Designing a minibinder for an endolysin

The endolysin surface covered by this 94-residue minibinder combines glycine-rich loops with stretches of helix, offering exposed backbone, hydrophobic patches and a few charged side chains.

Target sequence: MMKLSKYGEDFIVREEGEHLTAYRDSVGIWTIGVGHTGEVDGEPVGRGMAISAVKSREVFRLDISRFENAVNDLVRVQLNQNQFDALVSLVFNIGTGAFAHSTLLKRLNAGDYSGAAEAFLMWRNAGGKPILLNRRKREKALFEKVG

Starting binder: NPLLRRILELARQIREVAKHVGSPEAHDRLLQLFTEMYQASEELAEDPRASEEEREIGEEVLAEFRKMAQEHGRNFQGLPPEFDRFLRELIRRQ

Folding the sequences together gives this model.
């Protein structure tokens, strides 16, 4: 079972952003760290909560496990570390359900790595605008990165 | 109440769009609909012109969103079965 590399972890944190003070996201849900909702050490995320960078990364590592598991469980072909990290970044952003039914996964499991790489770019919109396209391009580049 | 009617319409749209999970277009639309539903529910819960029952419905929807976030992490999870059941019941109670 593969795990996110340190490079992959830093990649995702850069793409998601990291906020050490709680804020409300676009849906109004209290969020902290690297896109974290719910609780920190048993306390619900809420107004005024602040955490250290160390705590933020601890919480992130716990959160990311579920997405690592999804990639390991759903992908039936071999992946190098860059491919794994790129997929985890995508799944973290679009969710495990969307990934499980995606054209990307279908192509990948058929051994079409090139077609899977192109399929990253299909997940480009937020609010009907291609706000995520540049992020998808960076994830595609990571997926295609040699060594 | 127009906010309640909007929330019910959004619930129907969410359930229909969620049938196409895996489509990037449906995924984006679903997230837009969640955002709209959350905002409408906040307004309904605080609307002094709404009945007590209507404001309570707004609070129920907000609570379900918070539960979904706690149980499933990030808000990009598609339509969890428990939330789908909540939306079905909400529509049926109108």
């Amino acid at each position: 079972m593969m795990k996110l590399s340190k490079y992959g972890e830093d990649f995702i944190v850069r793409e998601e952003g990291e906020h050490l003070t709680a804020y409300r996201d676009s849906v109004g849900i209290w969020t902290i760290g690297v896109g974290h909702t719910g609780e920190v050490d048993g306390e619900p995320v809420g107004r005024g909560m602040a955490i250290s960078a160390v705590k933020s990364r601890e919480v992130f590592r716990l959160d990311i496990s579920r997405f690592e598991n999804a990639v390991n469980d759903l992908v039936r072909v071999q992946l190098n570390q860059n491919q794994f990290d790129a997929l985890v970044s995508l799944v973290f952003n679009i969710g495990t359900g969307a990934f499980a039914h995606s054209t990307l996964l279908k192509r990948l499991n058929a051994g079409d790595y090139s077609g899977a790489a192109e399929a990253f770019l299909m997940w480009r919109n937020a609010g009907g605008k291609p706000i995520l396209l540049n992020r998808r391009k960076r994830e595609k580049a990571l997926f295609e990165k040699v060594g | 109440n127009p906010l309640l009617r909007r929330i019910l319409e959004l619930a129907r749209q969410i359930r229909e769009v969620a049938k196409h999970v895996g489509s990037p277009e449906a995924h984006d639309r679903l997230l837009q609909l969640f955002t709209e539903m959350y905002q409408a529910s906040e307004e309904l819960a605080e609307d002094p012109r709404a009945s007590e029952e209507e404001r309570e419905i707004g609070e129920e929807v907000l609570a379900e969103f918070r539960k979904m976030a706690q149980e499933h992490g990030r808000n990009f999870q598609g339509l969890p079965p428990e939330f789908d059941r909540f939306l079905r019941e909400l529509i049926r109670r109108q």

All structures and binding effects here are model predictions, so experiments might show otherwise. Each mutant is compared with its parent, the best design so far, and every edit is to the binder.

1. Problem: T35, in the binder's second helix, rests against target V27. Might T35->Q be expected to bind more poorly? Solution: Yes, poorer binding is expected. The mutant cannot be placed reliably on the target, so its contacts offer no explanation.

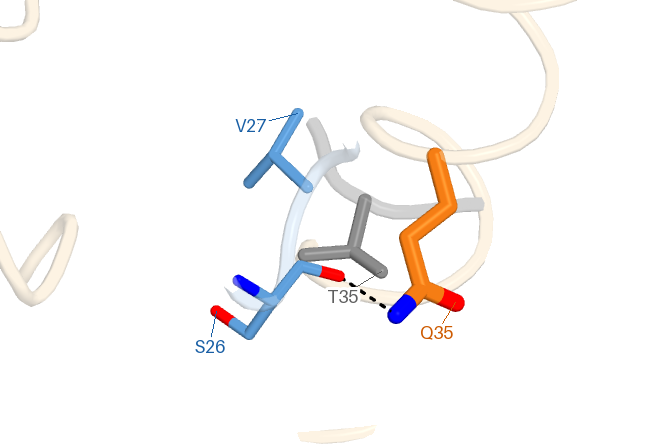
T35->Q beside target S26 and V27, with the old side chain gray, the new one orange and target residues blue. Only one of the repeated predictions is pictured each time, with dashes for its possible hydrogen bonds; the text goes by what most predictions agree on, which may be fewer bonds.

2. Problem: Binder loop residue V21 leans on target H101. Could you say whether the binder attaches better after V21->A? Solution: No, it is predicted to attach far less well. Its position becomes uncertain, perhaps because alanine offers too little hydrophobic surface.

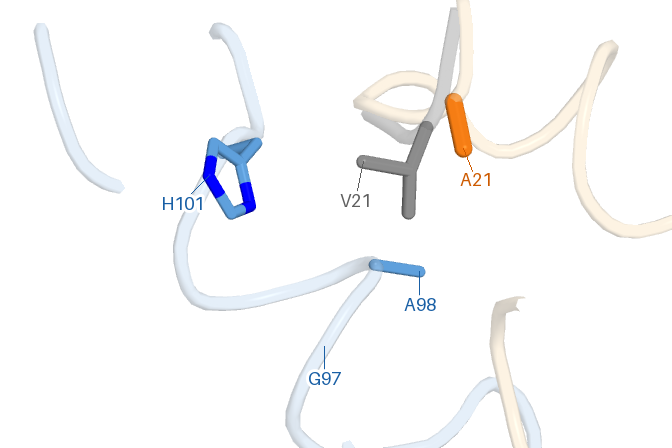
V21->A, laid onto the parent's pose, near target G97, A98 and H101.

3. Problem: Does T35->K, at the contact with target V27, strengthen the binder's hold? Solution: No, predicted binding stays roughly where it was, and the parent stays. Lysine still meets V27, but the binder shifts. Its N75 gains a backbone hydrogen bond with target N93, while V21 leaves target H101 and P24 leaves target M122 and W123. The gain and losses may cancel.

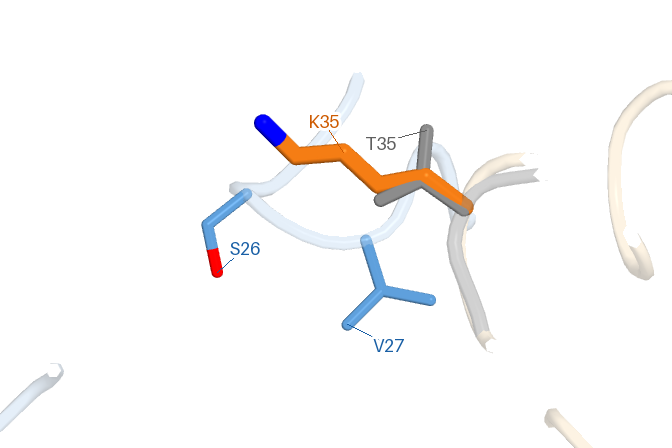
T35->K near target S26 and V27, with the parent laid onto the new pose.

4. Problem: Q32, in the binder's second helix, lies against target G127. Does Q32->N tend to improve or spoil binding? Solution: It tends to spoil predicted binding, and no dependable arrangement emerges. Asparagine keeps the amide but is one carbon shorter, so reach may matter.

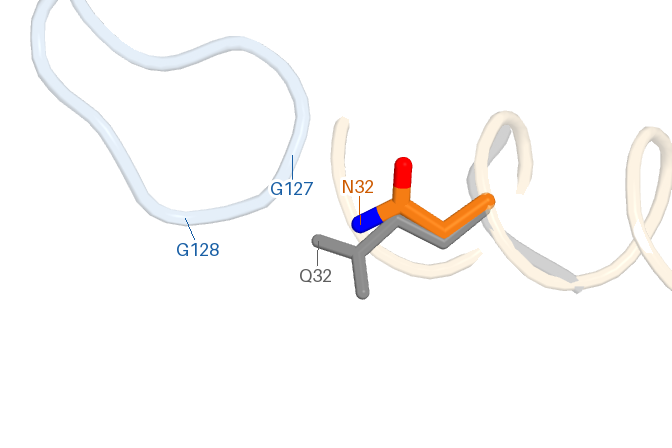
Q32->N, laid onto the parent's pose, near target G127 and G128.

5. Problem: Binder loop residue F76 only grazes target I94 and G95. Does F76->Q retain, exceed or fall short of the parent's binding? Solution: It is predicted to fall far short, with no reliable placement. Such light contacts hardly explain the loss, though the ring may help shape its own loop.

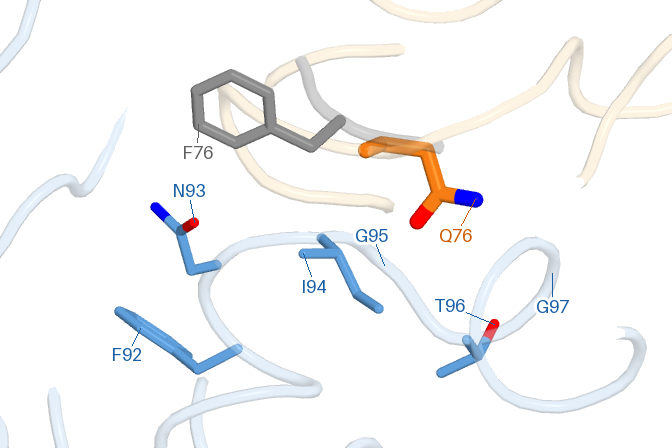
F76->Q beside the target stretch from F92 to G97.

6. Problem: Q70, in the binder's third helix, brushes target G38. Does Q70->A make the binder stickier? Solution: Yes, it is predicted to be far stickier, and this mutant becomes the parent. Alanine only skims target T37 and G38, but elsewhere binder N75 hydrogen-bonds to the backbone of target N93, and binder Q77 meets target F67 and bonds to the backbone of T96. Removing the long polar side chain may let the nearby binder loop settle.

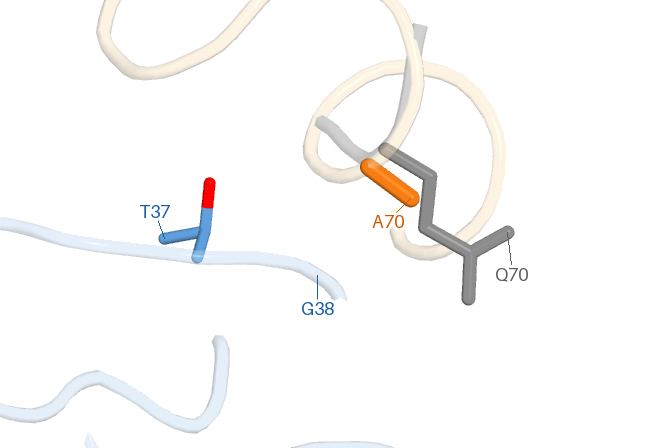
Q70->A near target T37 and G38.

7. Problem: Binder V21 now sits against target A98. Might V21->Y be expected to bind more poorly? Solution: Yes, far poorer binding is expected. Tyrosine touches target G97, A98 and H101 and hydrogen-bonds to the A98 backbone, yet binder F65, F76 and Q77 lose their packing against target V27, I29 and F67, respectively. The bulky ring may gain local contacts at the expense of the overall fit.

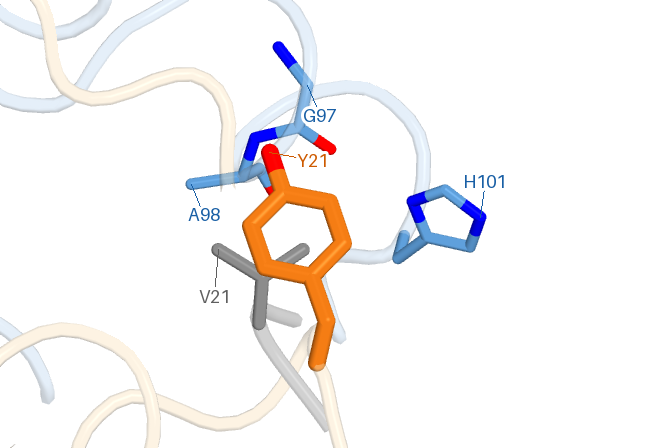
V21->Y near target G97, A98 and H101.

8. Problem: D28, in the binder's second helix, contacts target N125 and A126 and hydrogen-bonds to the backbone of G127 and G128. Does the binder attach better after D28->P? Solution: No, it is predicted to attach far less well. No trustworthy pose emerges, plausibly because proline cannot replace those hydrogen bonds and may distort the helix.

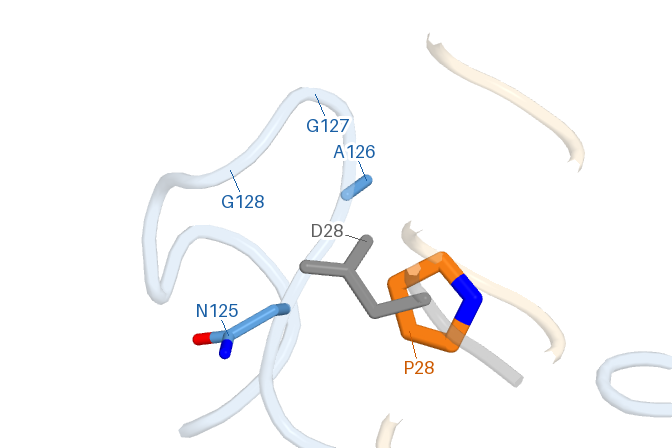
D28->P beside the target loop from N125 to G128.

9. Problem: Does D28->L, facing that same target loop, strengthen the hold? Solution: No, computed binding gets far weaker, again without a clear placement. Leucine suits helices and resembles aspartate in shape, so the missing hydrogen bonds are the likelier cause of both losses.

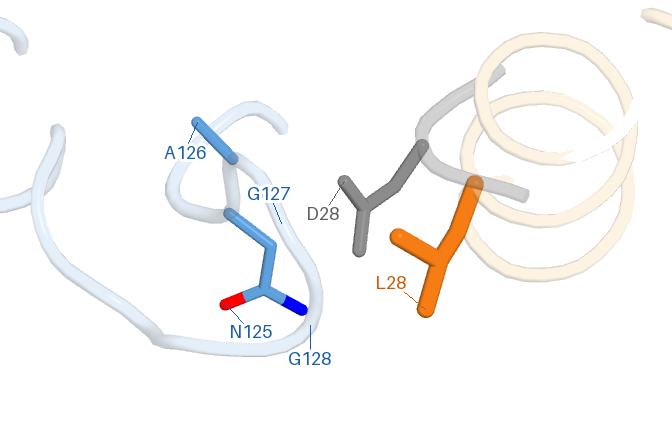
D28->L beside target N125, A126, G127 and G128.

10. Problem: Binder loop residue Q77 touches target F67 and hydrogen-bonds to the backbone and side chain of T96. Does Q77->K tend to improve or spoil binding? Solution: It is predicted to spoil it badly. Lysine merely grazes target I94, and binder N75 loses its bond to target N93. An amide both donates and accepts hydrogen bonds, a role that lysine's charged tip probably cannot fill.

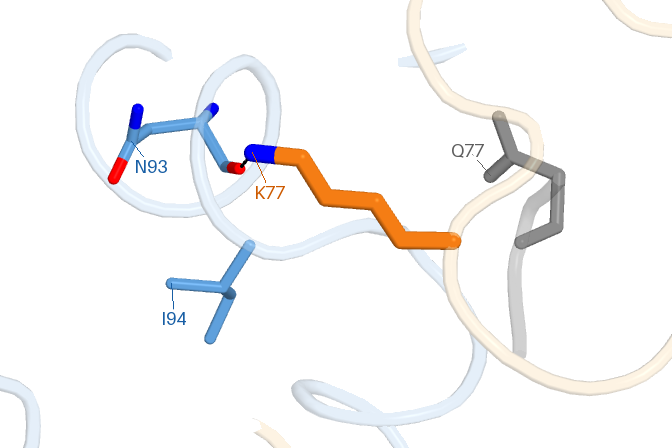
Q77->K near target N93 and I94, with the parent laid onto the new pose.

11. Problem: Binder loop residue R74 forms a salt bridge with target E16 and touches G35. Does R74->S retain, exceed or fall short of the parent's binding? Solution: Modelled binding falls far short. Serine still touches target G35 and hydrogen-bonds with it and T37, but the salt bridge is gone. Binder N75 moves its bond from target N93 to F92, and binder Q77 lets go of target F67 and the T96 backbone. The charge pair may anchor this whole loop.

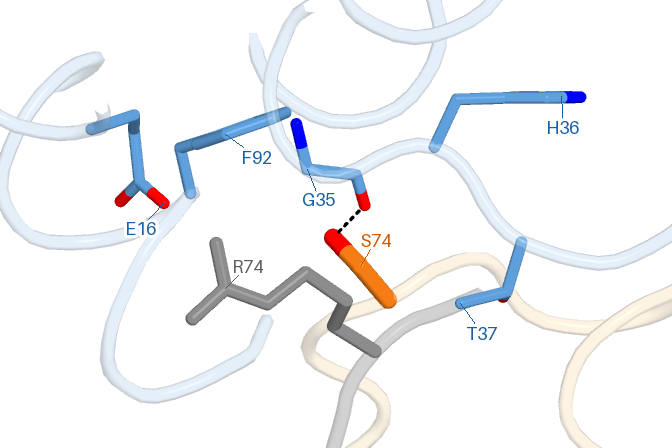
R74->S among target E16, G35, H36, T37 and F92.

12. Problem: In this parent, F76 rests on target I29. Does F76->P make the binder stickier? Solution: No, it is expected to be far less sticky. Proline makes no lasting target contact. Binder R74 and N75 gain contacts, but F65 loses target V27, and Q77 loses target F67 and the T96 backbone. As with glutamine here, the missing ring may leave its neighbors unsupported.

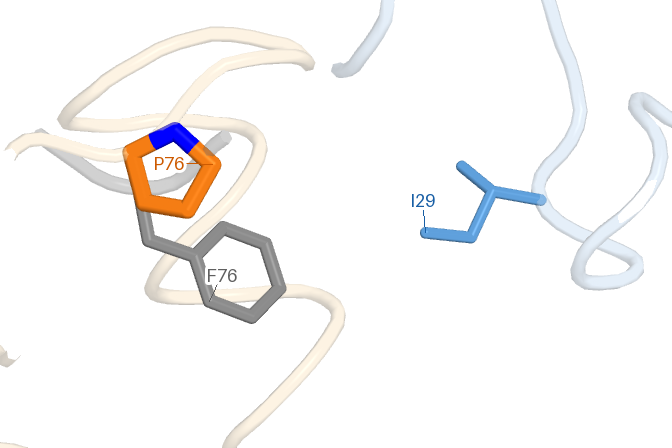
F76->P near target I29.

13. Problem: Y38, in the binder's second helix, covers target V27 and G28 and hydrogen-bonds to the G28 backbone. Might Y38->D bind more poorly? Solution: Yes, poorer binding is expected. Aspartate scarcely reaches target R24 and V27, and the binder's R66 comes close to the similarly positive R24. Binder A69 and H72 lose backbone hydrogen bonds, while N75 trades target N93 for F92. A short acid seems a poor substitute for a ring on this nonpolar patch.

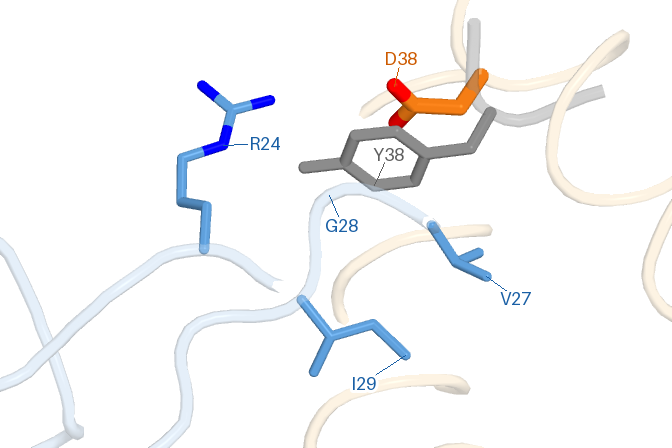
Y38->D near target R24, V27, G28 and I29.

14. Problem: Binder Q77 engages target F67 and T96. Could you say whether the binder attaches better after Q77->N? Solution: No, it is predicted to attach about as before, so the parent keeps glutamine. Asparagine nestles against target T96 instead of F67, keeps the hydrogen bonds to T96 and also bonds to the G97 backbone. The amide appears to matter more than the length.

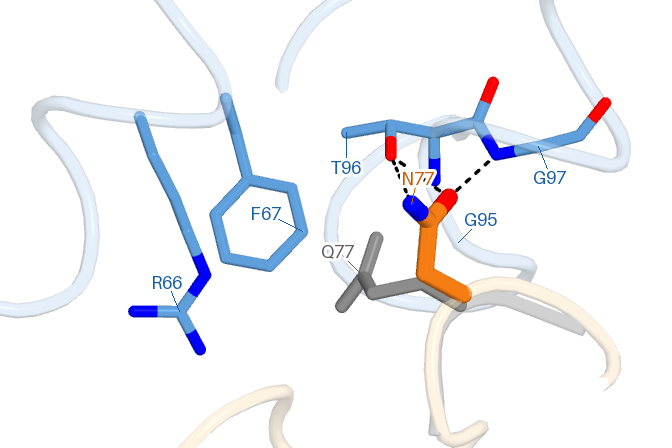
Q77->N near target R66, F67, G95, T96 and G97.

15. Problem: Binder loop residue S23 lightly brushes target W123. Does S23->D strengthen the hold? Solution: Yes, it strengthens predicted binding and is carried forward. Aspartate also only brushes W123, while binder H27 gains a hydrogen bond to the backbone of target I94 and binder F65 loses target V27. The benefit may be indirect, since aspartate often stabilizes the start of a helix and here sits just before the second.

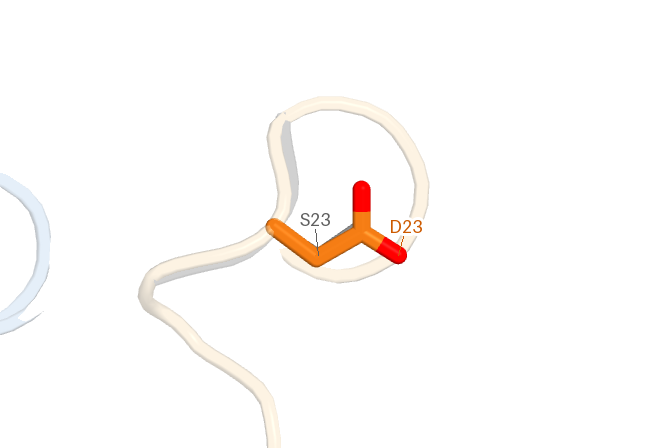
S23->D, with no target residue close enough to be drawn.

16. Problem: Binder A70 only skims target T37 and G38. Does A70->I tend to improve or spoil binding? Solution: It tends to improve computed binding, and the edit is kept. Isoleucine fits against G38, and the backbone of binder R74 gains a hydrogen bond to target T37. Since alanine and isoleucine both outrank glutamine, nonpolar character may count for more than smallness, with isoleucine adding reach.

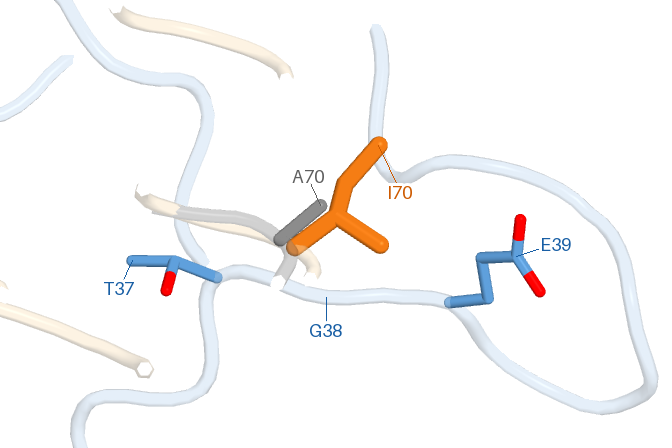
A70->I near target T37, G38 and E39.

The best design overall is the start with S23->D + Q70->I. It is predicted to bind far better than the start, and its interface is modelled with confidence.

Final binder: NPLLRRILELARQIREVAKHVGDPEAHDRLLQLFTEMYQASEELAEDPRASEEEREIGEEVLAEFRKMAIEHGRNFQGLPPEFDRFLRELIRRQ

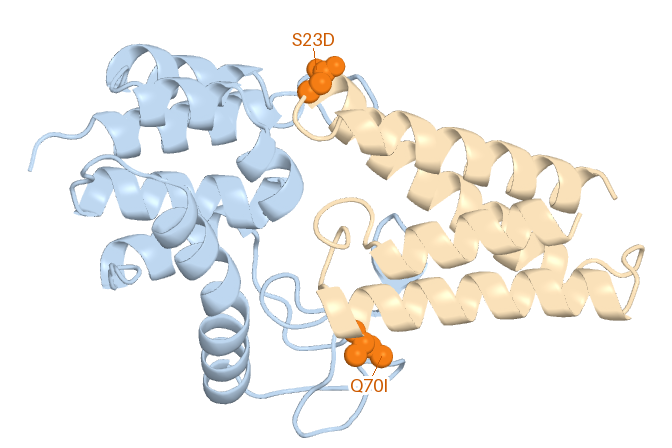
The final complex, with the target pale blue, the binder pale orange and the changed side chains, D23 and I70, as orange spheres.

For this target, the predictions favor polar side chains matched to specific partners: binder D28 for the backbone of target G127 and G128, R74 for target E16, and either amide at position 77 for target T96. They favor aromatic rings at binder positions 38 and 76, a medium-sized valine at 21, isoleucine at 70 against target G38, and aspartate at 23. Glutamine is preferred to asparagine at 32, and threonine or lysine to glutamine at 35.

The predictions argue against shrinking V21 or making it bulky, putting proline or leucine at 28 or lysine at 77, and removing the charge at 74 or the rings at 38 and 76. Judge each edit across the whole interface, since even a residue with little target contact can change how the others fit.